# Minibinder substitutions against a ribbon-helix-helix domain-containing protein

Target, a ribbon-helix-helix domain-containing protein: MCEIYSGAEVELFALKSKSVRIDGVVTSVRLEAVFWKVIEDIASESDISVAEFLTRIYNEVIEKRGEVGNFTSLLRVACTTYLNGGQRISLS

Starting minibinder: MSSRERRARLRAEIFLVLLRNFREELEEVKEEVEEELRRGRSREELREYFELYGDVLYAMYPEGVRRGKEEEVEELFKDYYRVKYEIFG

Modelled complex:
Amino acid sequence: MCEIYSGAEVELFALKSKSVRIDGVVTSVRLEAVFWKVIEDIASESDISVAEFLTRIYNEVIEKRGEVGNFTSLLRVACTTYLNGGQRISLS
Amino acid sequence: MSSRERRARLRAEIFLVLLRNFREELEEVKEEVEEELRRGRSREELREYFELYGDVLYAMYPEGVRRGKEEEVEELFKDYYRVKYEIFG
Repeated sequence: MCEIYSGAEVELFALKSKSVRIDGVVTSVRLEAVFWKVIEDIASESDISVAEFLTRIYNEVIEKRGEVGNFTSLLRVACTTYLNGGQRISLS
Repeated sequence: MSSRERRARLRAEIFLVLLRNFREELEEVKEEVEEELRRGRSREELREYFELYGDVLYAMYPEGVRRGKEEEVEELFKDYYRVKYEIFG
């Protein structure tokens, strides 16, 4: 069950940077490896590429709020929410 | 490995990363929100943005209980609400 975790845990917490084209602009996105795995799962379930998923998130936030100060933090929020059932617990 | 087992593993791994990193991210977001308030952006929109980080803690709490670390998550809630009050009253 857990015999492979020591090496895998170090790898999963390592920051990985990926260059992703968002609306024609190459953007560097840096996230812990575990979040990249979740992003791949979400994109796969939606039958789109990771780049298209990231573009959709970016555009929705920018359109609603203008400039986004910390895109990677919002990605971490989205991943965490997805894994825990995809629902905000507190709306009010 | 089943889809259920994969998700549980990822939840546990993300919990550990978030537990380590949340306070630092909270301070970064605080600075961002305070700057945007000074620039005249909507207070209500910035409150809604900030509250996404509260959603993270609510999502973390069940995993905290499963791992016997609910007290650590509760301390993060205290930090979150303290910062929220400092920004928004």

All structures and binding effects here were predicted by computer, not measured.

## The first helix and the opposite face

S3R+E32D+E70A improved predicted binding relative to the starting design. Binder S3 had no steady contact, whereas R3 formed a salt bridge with target E45, a plausible source of the gain. Binder D32 lost a marginal touch on target G69 and N70, and position 70 stayed clear of the interface. This candidate became the working design.

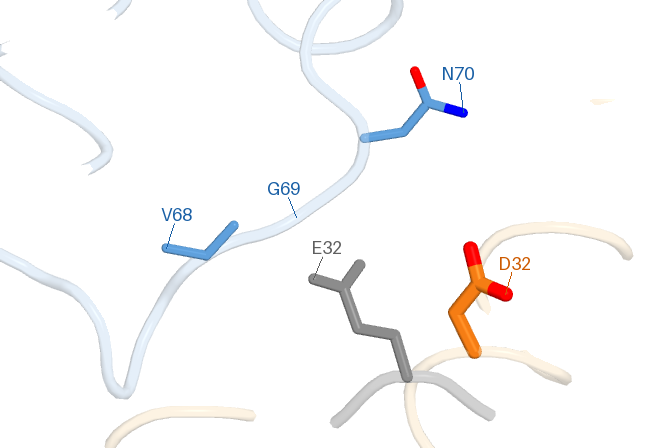
E32D near target V68, G69 and N70, with the old side chain gray, the new one orange and target residues blue. Dashes in these pictures mark polar contacts in a single prediction; the description keeps to bonds found in a majority of the models.

The R20P+D55L+Y58K variant showed poorer predicted binding. Binder P20 still lay against target F13, but proline may have strained the first helix, where N21 lost its hydrogen bond to target E32. Uncharged L55 also gave up a salt bridge with target R88.

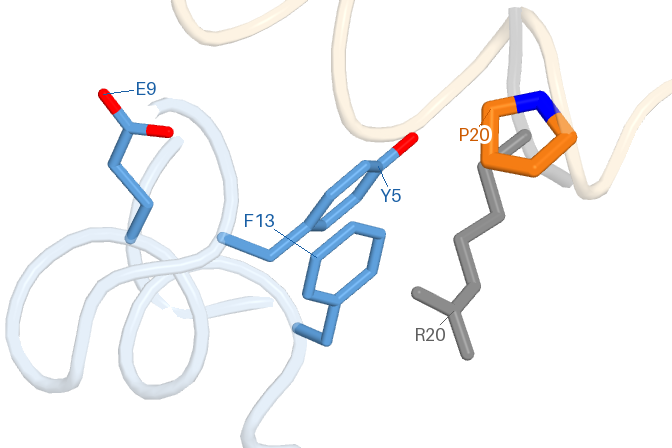
R20P beside target Y5, E9 and F13.

V17N+E45H+A59L, modelled against the target, lost affinity. Binder V17 had packed against target L12, F13 and E32, while N17 met F13 and F35. A polar amide probably suited this largely hydrophobic patch poorly, although binder L59 broadened its contacts to target T80 and T81.

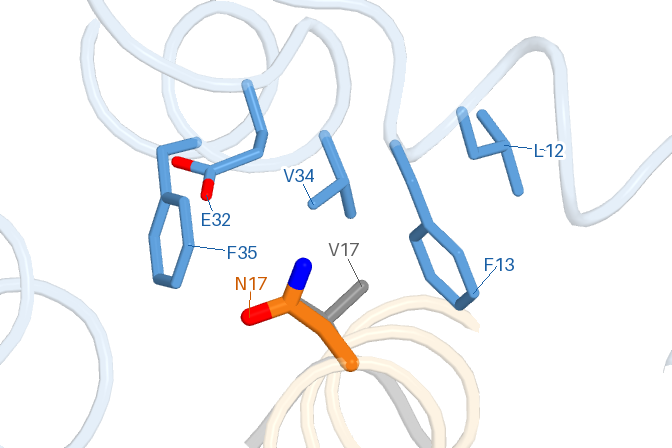
V17N among target L12, F13, E32, V34 and F35.

R6S+R20H+E48Q weakened predicted binding relative to the working design. The likeliest cost was at binder position 6, where short, neutral serine could not replace arginine's salt bridge with target D41. Binder H20 kept the contact with target F13.

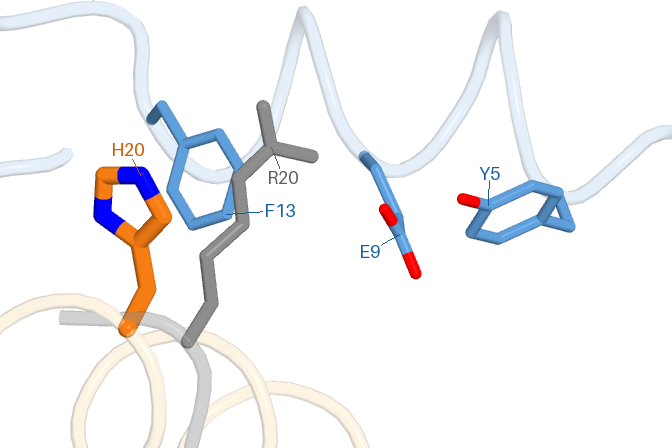
R20H beside target Y5, E9 and F13.

The L52M+Y53W+A59V variant was also predicted to bind less well. On the second helix, binder Y53 had hydrogen-bonded to target S73, which the bulkier W53 only grazed. Binder M52 shifted from target R88 to L74 and L91, and binder D55 lost its salt bridge with R88. No single cause could be separated out.

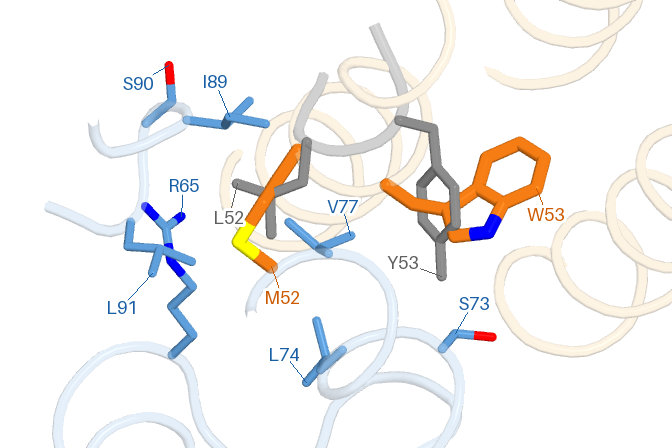
L52M and Y53W near target S73, L74, V77 and L91.

## The hydrophobic patch and its rim

R3L+E13A+V17I left modelled affinity about the same. Binder L3 surrendered the salt bridge to target E45, while A13 added contact with target F13 and I17 exchanged target L12 for F35. Nonpolar packing may have offset the lost charge pair.

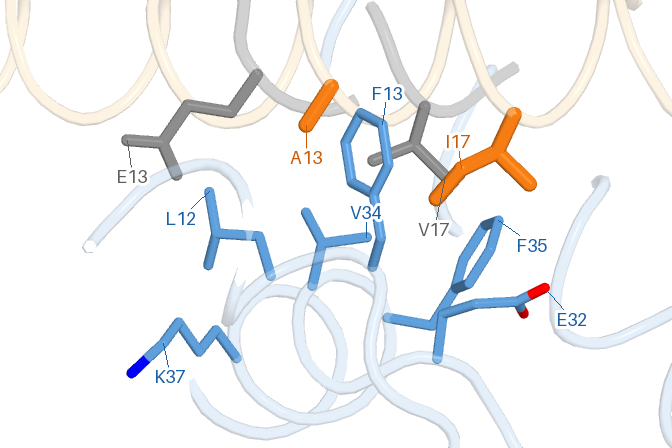
V17I and E13A near target L12, F13, V34 and F35.

With I14Q+L18Q+A59T, predicted binding was essentially unchanged from the working design. Binder Q14 left target V34 but kept F35 and L83 and hydrogen-bonded to T80, which perhaps compensated for its polarity. Binder Q18 retained only a light touch where leucine had packed against target F35 and T80.

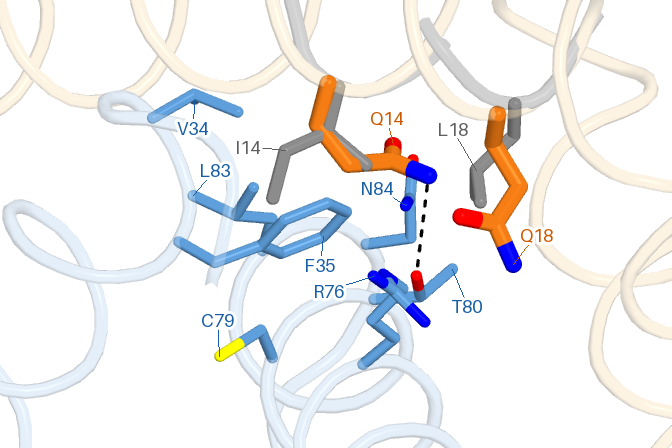
I14Q and L18Q near target V34, F35, T80 and L83.

The I14V+R41K+L46V variant showed better predicted binding and became the working design. Binder V14 covered target V34, F35 and L83 just as isoleucine had. The clearer change was in the binder loop: R41 had merely brushed the target, but K41 formed a salt bridge with target E67 and a hydrogen bond to the R65 backbone. These may have outweighed its closeness to R65's positive charge.

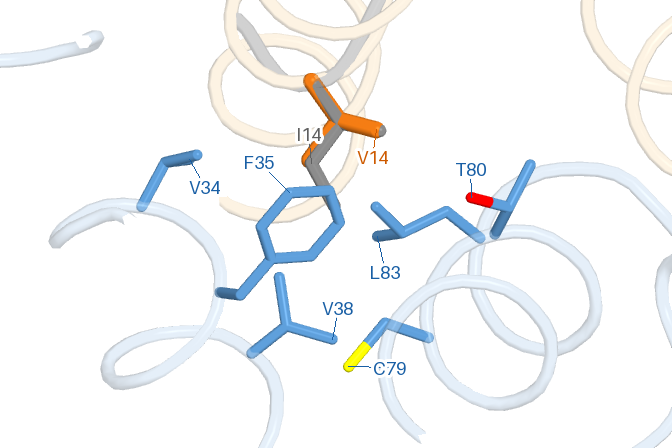
I14V against target V34, F35 and L83.

L16V+E25R+P62K gave a computed gain in affinity and was carried forward. Binder V16 settled against target F13, which leucine had only skimmed. The charge reversal at binder position 25 traded bonds to target S73 and R76 for a salt bridge with target E32, and R25 packed against R76 despite their like charges. Replacing P62 may also have steadied the second helix.

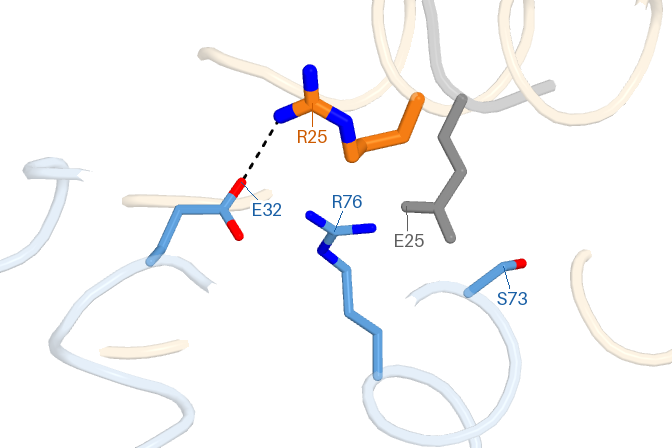
E25R among target E32, S73 and R76.

V16I+L18N+Y53Q made little predicted difference relative to the working design. Binder I16 additionally reached target E9, and N18 swapped packing on target F35 for a hydrogen bond to T80. Binder Q53 lost tyrosine's hydrogen bonds to target S73, so those bonds were apparently dispensable in this combination.

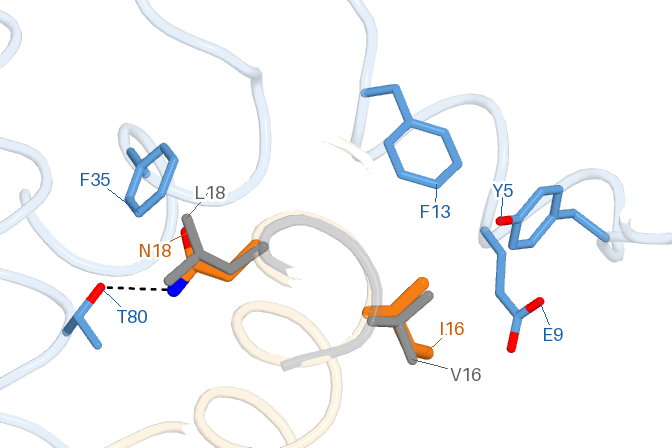
V16I and L18N near target E9, F13, F35 and T80.

## Contacts around target L83 and R65

The R7L+R20A+E45L variant was predicted to bind better and became the working design. Binder L7 and A20 kept their contacts with target Y82 and F13, respectively, suggesting that neither needed arginine's length or charge. Binder L45 gained a backbone hydrogen bond to target R65, and binder K62 bonded to target N84. Leucine's side chain cannot make such bonds, so its effect was probably indirect.

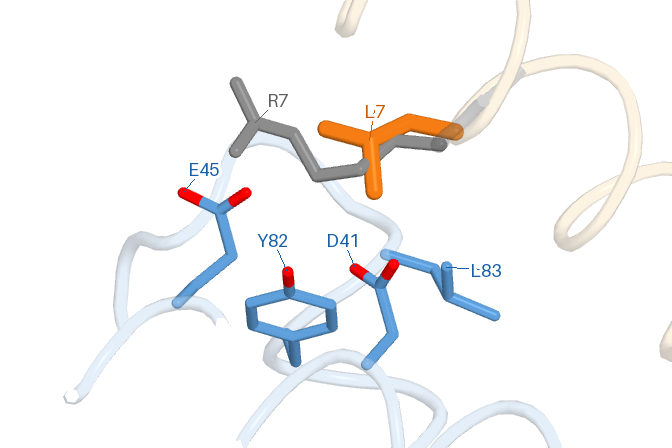
R7L near target Y82 and L83.

L10F+R11W+R25N brought a large loss in modelled affinity. Binder F10 kept leucine's partners, but W11 lost arginine's hydrogen bond to the target L83 backbone, and N25 lost the salt bridge with target E32. The two new aromatic rings may also have crowded L83.

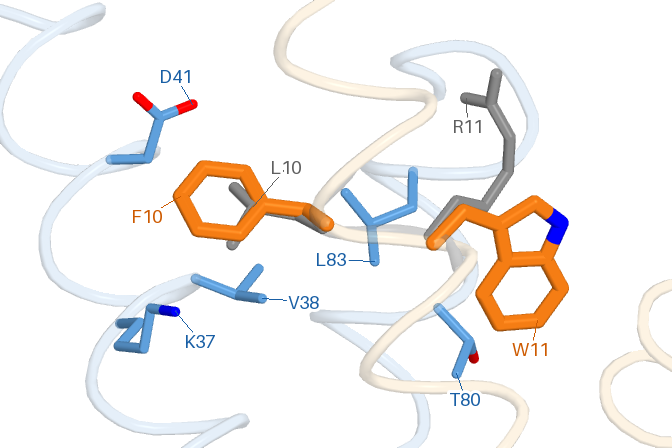
L10F and R11W near target K37, V38, D41, T80 and L83.

R6K+L18E+E36K weakened predicted binding relative to the working design. Binder K6, though still positive, lacked arginine's salt bridges with target D41 and E45. Binder K36 forfeited a salt bridge with target R65 and lay against V68 and G69 instead. Binder E18 hydrogen-bonded to target T80 but placed a charge beside F35, a possible further cost.

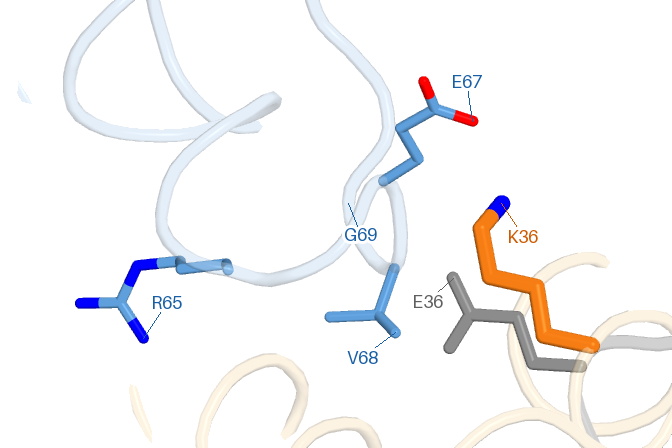
E36K near target R65, E67, V68 and G69.

## The central contacts of both helices

The V14L+V17E+V56T variant showed much poorer predicted binding. Binder E17 put a carboxylate among target F13, V34 and F35 and close to the negative E32, probably incurring both a burial penalty and repulsion. Binder N21 lost its hydrogen bond to that same E32, while L14 and T56 kept their earlier partners.

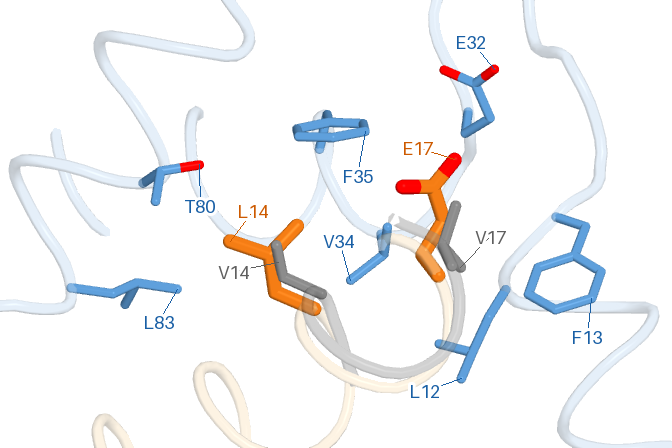
V17E and V14L near target F13, E32, V34, F35 and L83.

For R11I+E28Q+L45M, computed affinity fell steeply. Binder I11 still packed on target L83 but could not bond to its backbone, and M45 lost the backbone hydrogen bond to target R65. Binder N21 and D32 also lost their bonds to target E32 and N70, hinting at a wider shift in fit.

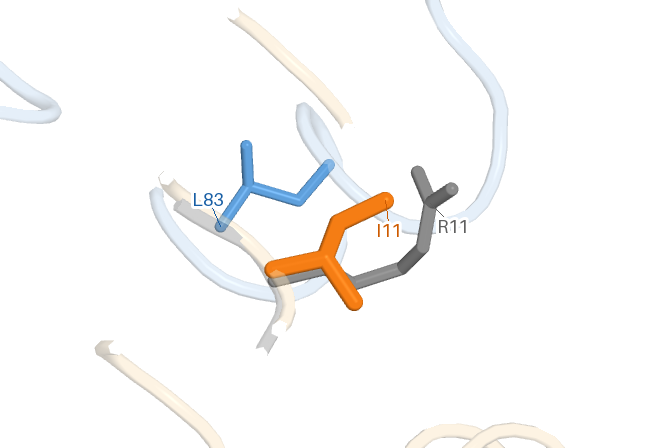
R11I beside target L83.

L18F+R25G+Y49R greatly weakened predicted binding relative to the working design. Binder F18 lost contact with target F35, and G25 abandoned target E32 and R76 while probably loosening the helix. Binder Y49 had packed on target R65 and L74 and hydrogen-bonded to S73, but R49 offered only a like charge beside R65.

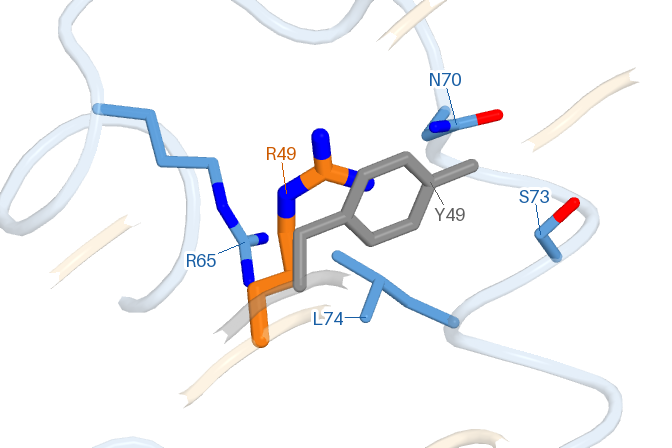
Y49R near target R65, N70, S73 and L74.

The L10M+R11H+L45Y variant was predicted to bind more poorly. Binder M10 preserved leucine's contacts, and Y45 added contacts with target R65. However, binder H11, like tryptophan and isoleucine before it, missed the target L83 backbone hydrogen bond, a recurring loss that plausibly contributed.

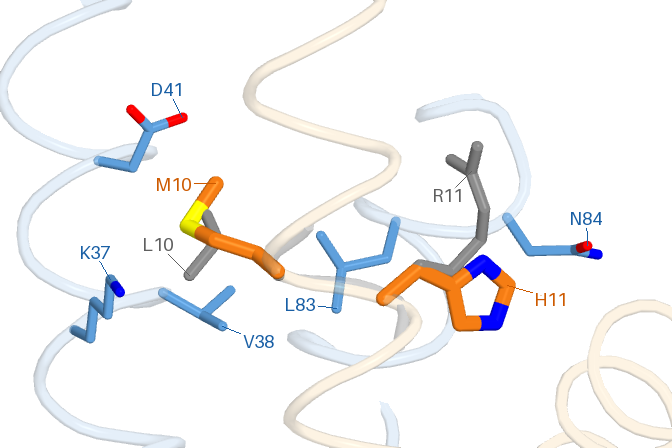
L10M and R11H near target K37, V38, D41 and L83.

## The resulting interface

The best design combined S3R+E32D+E70A, I14V+R41K+L46V, L16V+E25R+P62K and R7L+R20A+E45L. It was predicted to bind far better than the starting design, with a confidently modelled interface.

Its sequence: MSRRERLARLRAEVFVVLLANFRERLEEVKEDVEEELRRGKSRELVREYFELYGDVLYAMYKEGVRRGKAEEVEELFKDYYRVKYEIFG

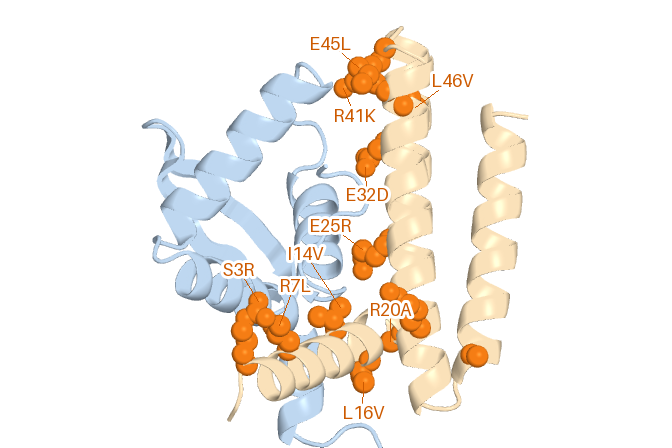
The final complex, with the target pale blue, the binder pale orange and side chains that differ from the start as orange spheres.

## What this target wants from a binder

Because substitutions always came in groups, preferences at single positions remain inferences. The predictions favored aliphatic side chains at binder positions 10, 14, 16 and 17, covering target L12, F13, V34, F35, V38 and L83. Alanine sufficed at position 20, and neutral amides were tolerated at 14 and 18. On the second helix, binder Y49, L52 and V56 supplied packing against target L74, V77 and T80, with Y49 also bonding to S73.

Around this core, the predictions favored arginine at binder position 6 for target D41 and E45, at 11 for the L83 backbone, and at 25 for E32. Binder E36 and K41 complemented target R65 and E67.

The changes to avoid, judging by the candidates with weaker predicted binding, were polar or acidic residues at binder position 17, an acid at 18, and positive charges at 36 or 49 near target R65. The same caution applied to proline at 20, glycine at 25, and any tested replacement of R6, R11 or R25.